Side-chain changes in a minibinder against a bacterial glutamine amidotransferase

The binder covers a mixed surface on this glutamine amidotransferase, where one face of a helix lies beside stretches of strand and loop. The patch offers aromatic and aliphatic side chains, interspersed with polar groups, carboxylates and exposed backbone. All structures and binding outcomes described here are computed by a model, and none has been measured.

Target sequence: MARLTGRTVAFLTSDKGIEEPELTTPWQAVADEGGTPVLVSAQPGTVSAVNNDLDPGGDYPVDRTLDQVSADDFDALVIPGGTVNADTLRTQEGAQALVKAFVGAGKPVAAICHGPWTLIEAGVVDGVTLTSYPSLATDLRNAGAAWVDREVVVAQTGGSTLITSRDPDDLPAFCAAVVDAVAG

Starting binder sequence: QRPDVAGMNAAELEAYIERREAEGARAAGSASGEEREAHEEEMERLRARLNMLQDFAERREREERERRRQ

Predicted starting complex, target first:
Amino acid sequence: MARLTGRTVAFLTSDKGIEEPELTTPWQAVADEGGTPVLVSAQPGTVSAVNNDLDPGGDYPVDRTLDQVSADDFDALVIPGGTVNADTLRTQEGAQALVKAFVGAGKPVAAICHGPWTLIEAGVVDGVTLTSYPSLATDLRNAGAAWVDREVVVAQTGGSTLITSRDPDDLPAFCAAVVDAVAG
Amino acid sequence: QRPDVAGMNAAELEAYIERREAEGARAAGSASGEEREAHEEEMERLRARLNMLQDFAERREREERERRRQ
Repeated sequence: MARLTGRTVAFLTSDKGIEEPELTTPWQAVADEGGTPVLVSAQPGTVSAVNNDLDPGGDYPVDRTLDQVSADDFDALVIPGGTVNADTLRTQEGAQALVKAFVGAGKPVAAICHGPWTLIEAGVVDGVTLTSYPSLATDLRNAGAAWVDREVVVAQTGGSTLITSRDPDDLPAFCAAVVDAVAG
Repeated sequence: QRPDVAGMNAAELEAYIERREAEGARAAGSASGEEREAHEEEMERLRARLNMLQDFAERREREERERRRQ
């Protein structure tokens, strides 16, 4: 049924290179449960997605910019992947600060694929068991995490639930974990 | 010449998806397995995109109604 009625979930991206199913599928999962997904990015206008990192995908309107939001506005944070998206996103101080704020508020954070690069920059992965796109394993270990090869890992960081997954094949498990964490 | 699918709004994309579904149905008996799989993957992506754009459009419409009442 509508497990997320009244819940608002921020989807945090940069301006391009977003792995399209990692945005659209969790967005649909939140909306299907009655929640309100909100697209947050650094600039107003649109963001551009891709499929398999390189094939053009769709363009999506930005709902809010990073300077317009705080963790208080949302119940949870979802960070899609895409190599170019995540590489850009991790450099944005507003994105780093937003992740820290969600963790500081005890609110769920979910990241898939290359999305955990932003978690590294936010300093929230030390001592945490998690997963990601496999190419990030060394980065995450160097940042103090315990990387495991699983389709979804649900862990705790600073009293917040942290949900991670590897790639689009993991989206069913990822979305189920996100909905559970936001509903709880 | 191809439409710019990436820039389509929800209504344009819905119409495009309907055309592409009809094309796939007409070609089903002559298409290779690889061609059918590629078509279905594309349609799945486009349907997910449409759902997300519809969510945006619905929220904007709701906000406009609330603004008129206030």

The 70-residue binder meets the target through its second helix. Binder M52 lies against target L23, T24, W27 and Y60, with binder L53 and F56 making nonpolar contacts nearby. Binder R45, R49, N51, D55 and R59 complete the interface. Each candidate carries one change to the binder and is compared with the baseline, the best design up to that point.

According to the structural model, M52P greatly decreases binding to the target. The methionine rests among target L23, T24, W27 and Y60, whereas the proline candidate cannot be placed reliably. Proline lacks both the reach of methionine and the backbone NH that a helix needs, so it probably removes central packing while distorting the binding helix.

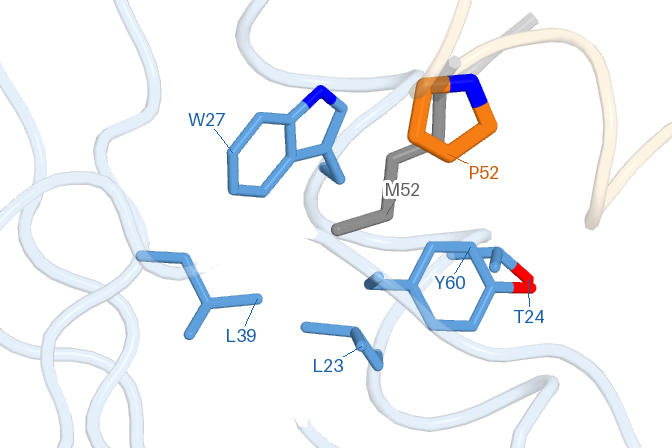
M52P, overlaid on the baseline pose near target L23, T24, W27, L39 and Y60, with the old side chain in gray, the new one in orange and target residues in blue. Throughout, dashed lines are the polar contacts of just the one model drawn; the description keeps to bonds found in a majority of the models.

R59H makes predicted binding much weaker. The arginine forms a salt bridge with target D63 and a hydrogen bond to the backbone of target P37. With histidine, no dependable complex emerges. Being shorter and mostly uncharged at neutral pH, histidine is unlikely to serve both partners.

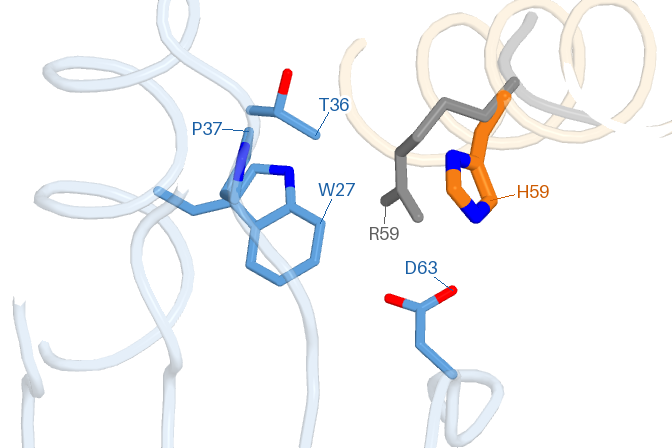
R59H, overlaid on the baseline pose, with target W27, T36, P37 and D63.

The D55L variant is predicted to bind far worse and is dropped. The aspartate hydrogen-bonds to target W27, presumably through the indole NH, and the leucine candidate has no well-defined binding position. Leucine might seem a natural neighbor for tryptophan, but it cannot accept that bond.

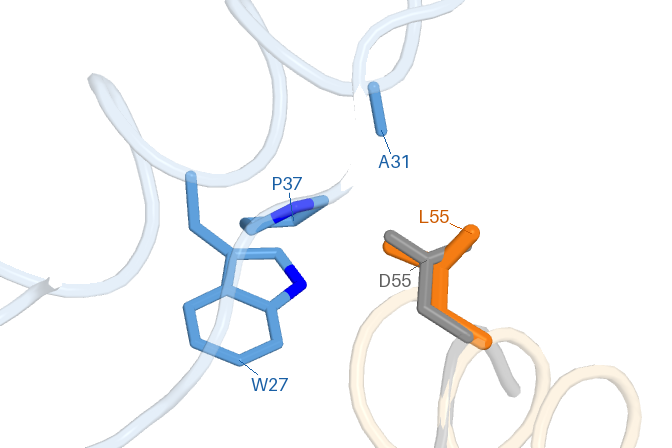
D55L, overlaid on the baseline pose, with target W27, A31 and P37.

R59F is strongly unfavorable for predicted binding. As with histidine, the model finds no convincing arrangement to replace the arginine's links to target P37 and D63. Phenylalanine offers bulk without charge or hydrogen-bond donors, which suggests that this site depends on a long, positively charged donor.

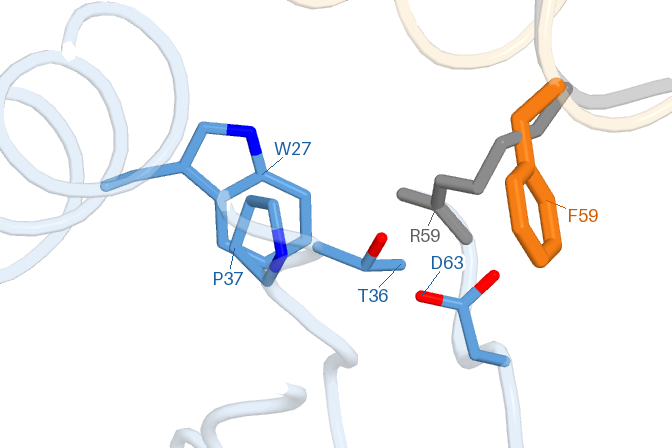
R59F, overlaid on the baseline pose, with target W27, T36, P37 and D63.

With D55T, the binder is expected to bind less tightly. The setback is plain, though smaller than with leucine, and the placement is again uncertain. Threonine can form hydrogen bonds, but its short, branched side chain may not meet target W27 as the aspartate carboxylate does.

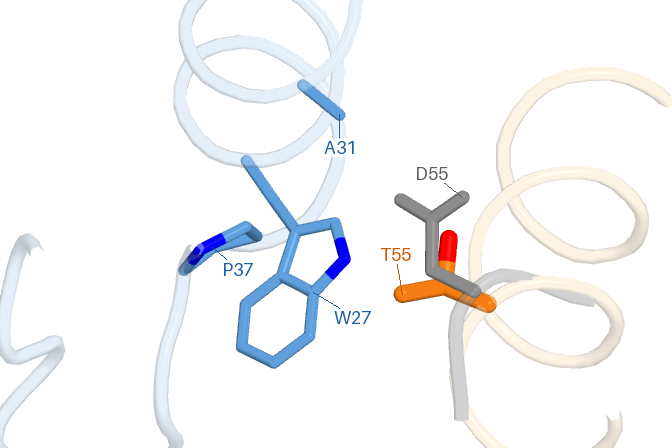
D55T, shown with target W27, A31 and P37.

If R45E were made, binding would probably be compromised. The arginine leans on the target's N51, and the glutamate candidate yields no trustworthy complex. That contact alone hardly explains the decline. One possibility is that reversing the charge is costly near a patch containing the acidic target residues E20 and D59.

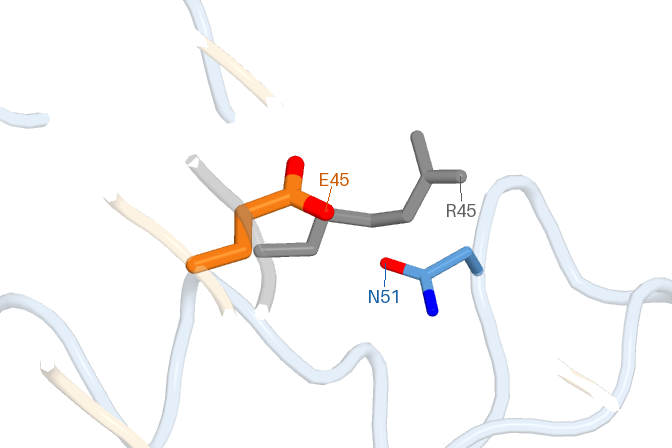
R45E, shown with the target's N51.

The structural model indicates that N51D, at the binder's own position 51, sharply decreases binding. The asparagine lies against target Q28 and hydrogen-bonds to it, while the aspartate candidate does not settle clearly on the target. The side chains are nearly identical in shape, so the likely cause is the lost amide donor, the added negative charge, or both.

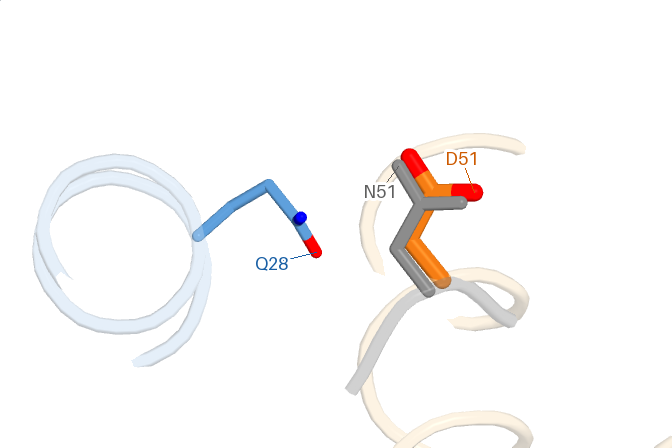
Binder N51D, shown with target Q28.

R49L makes computed binding much weaker. The arginine pairs with target E20 in a salt bridge and lies along target G57, G58 and Y60. The leucine candidate has no reliable placement. Leucine is a good helix former, but it cannot pair with the glutamate and is probably too short to cover the same surface.

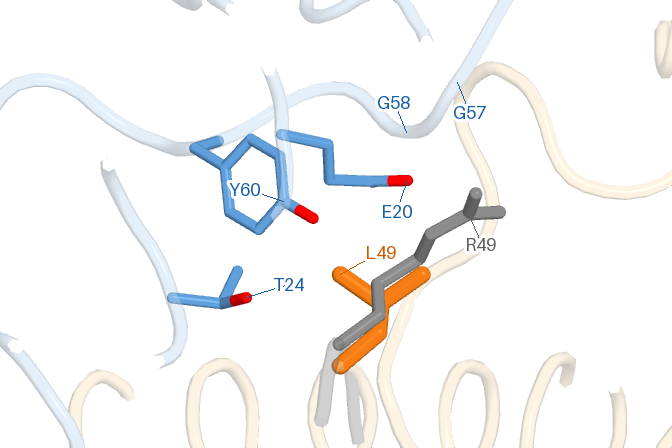
R49L, shown with target E20, T24, G57, G58 and Y60.

The L53V variant is predicted to bind far worse and is set aside. The leucine sits against target Y60, and with valine the complex becomes uncertain. Although valine is also nonpolar, it is shorter and branches next to the backbone, so it may fall short of the tyrosine ring and suit the helix less well.

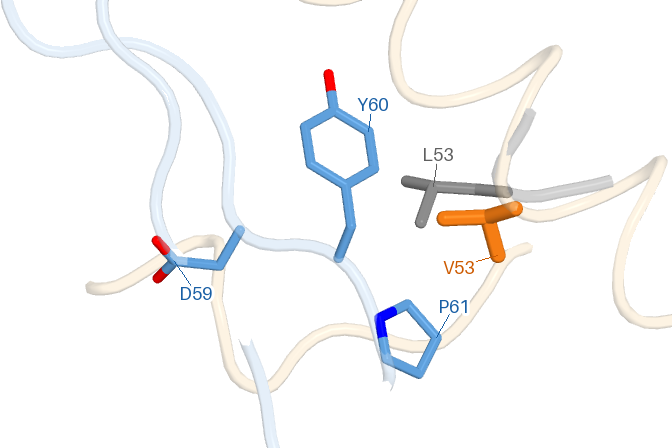
L53V, shown with target D59, Y60 and P61.

A48L is strongly favorable for predicted binding. The alanine only grazes target T24 and Q28, whereas the leucine packs against Q28. The larger nonpolar side chain plausibly fills unused space beside the target helix while remaining well suited to the binder's own helix. This candidate becomes the baseline, and L48 is carried forward.

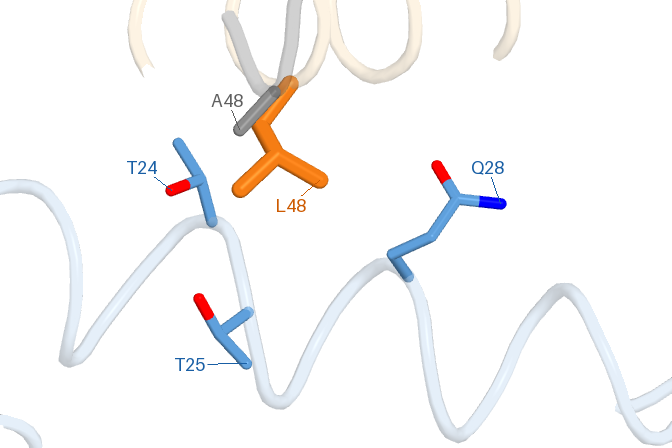
A48L, shown with target T24, T25 and Q28.

With E34R, the binder is expected to bind about as tightly as the baseline. Position 34 belongs to the second helix, but neither glutamate nor arginine makes lasting contact with the target there. A charge reversal away from the interface appears to matter little, and the baseline keeps E34.

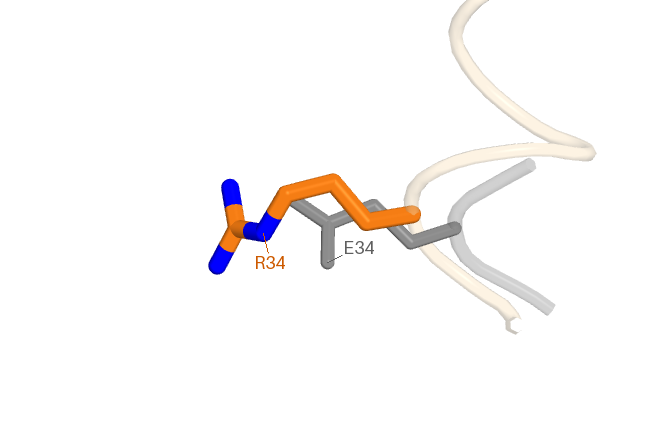
E34R, with no target residue close enough to be drawn.

If M52G were made, binding would probably be severely compromised. Glycine has no side chain to lay against target L23, T24, W27 and Y60, and the model cannot position this candidate with confidence. Like proline, glycine also disfavors helices, so these changes do not separate lost packing from a weakened helix.

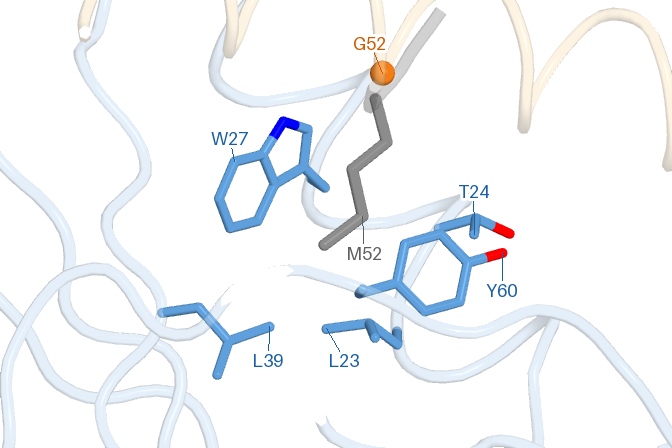
M52G, overlaid on the baseline pose, with target L23, T24, W27, L39 and Y60.

In the structural model, L48E greatly decreases binding. The leucine's packing against target Q28 gives way to glutamate hydrogen bonds with target T24 and T25 and packing against T25. New hydrogen bonds thus do not guarantee a gain. They may fail to repay the cost of stripping water from a carboxylate and giving up the nonpolar contact. The baseline retains L48.

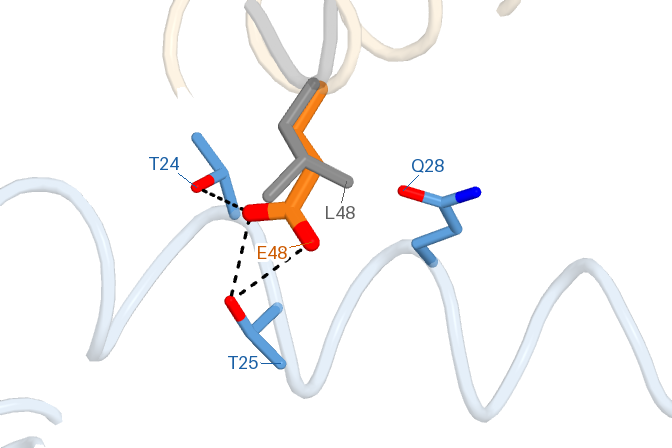
L48E, shown with target T24, T25 and Q28.

F56Q makes predicted binding much stronger. In the current baseline, the phenylalanine packs against target P61 and D63. The glutamine keeps those contacts, also touches target W27, and hydrogen-bonds to D63 and the backbone of P61. Nearby, binder D55 gains packing against W27, while binder M52 loses touch with target T24. A neutral amide seems to suit this site because it satisfies polar groups that a phenyl ring can only cover. The candidate, carrying both L48 and Q56, becomes the baseline.

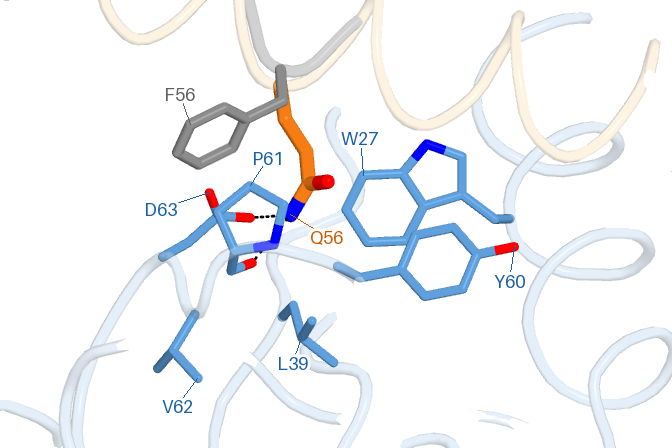
F56Q, shown with target W27, L39, Y60, P61, V62 and D63.

The Q56D variant is predicted to bind far worse and is discarded. The glutamine packs against target W27, P61 and D63 and hydrogen-bonds to the latter pair, but the aspartate candidate has no credible placement. Aspartate is shorter, lacks a side-chain donor and would bring a negative charge toward D63. Polarity alone therefore appears insufficient here.

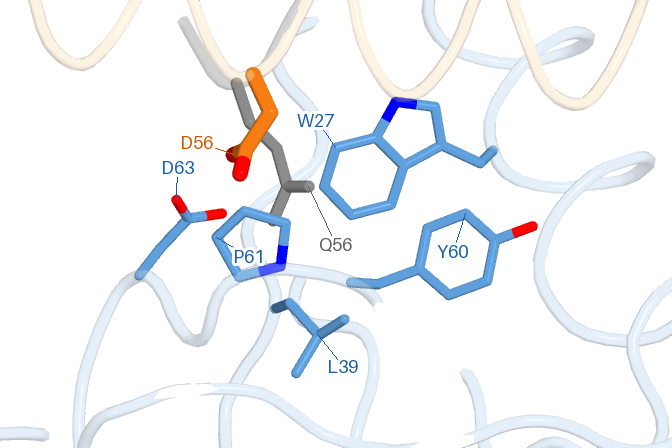
Q56D, shown with target W27, L39, Y60, P61 and D63.

The best design overall combines A48L and F56Q. It is predicted to bind far better than the starting design, and its interface is modelled with confidence.

Final binder sequence: QRPDVAGMNAAELEAYIERREAEGARAAGSASGEEREAHEEEMERLRLRLNMLQDQAERREREERERRRQ

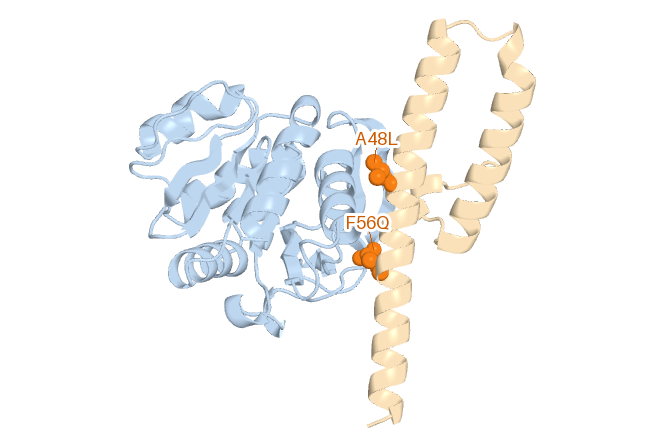
The whole final complex, with the target in pale blue, the binder in pale orange and the side chains changed by A48L and F56Q as orange spheres.

For this target, the predictions favor an intact helix with a nonpolar center and well-matched polar groups around it. Binder M52 supplies a long side chain against target L23, W27, L39 and Y60, binder L53 meets Y60, and binder L48 meets Q28. Around them, the preferred residues are arginine at binder position 49 for target E20, arginine at 59 for target D63 and the P37 backbone, and aspartate at 55 for target W27. Neutral amides are favored at binder position 51, for target Q28, and at 56, for target P61 and D63. Arginine is also preferred to glutamate at binder position 45. The final model additionally shows a backbone hydrogen bond between binder A6 and target D59 and a salt bridge between binder E63 and target R64, although no candidate tests either.

The predictions argue against proline or glycine at binder position 52, valine at 53, and replacing the charged partners at 49, 55 and 59 with uncharged side chains. They also disfavor new carboxylates at 45, 48, 51 and 56. What they reward is added nonpolar contact where the binder scarcely reaches the target helix, and an uncharged hydrogen-bond donor where it faces exposed backbone and an acidic side chain.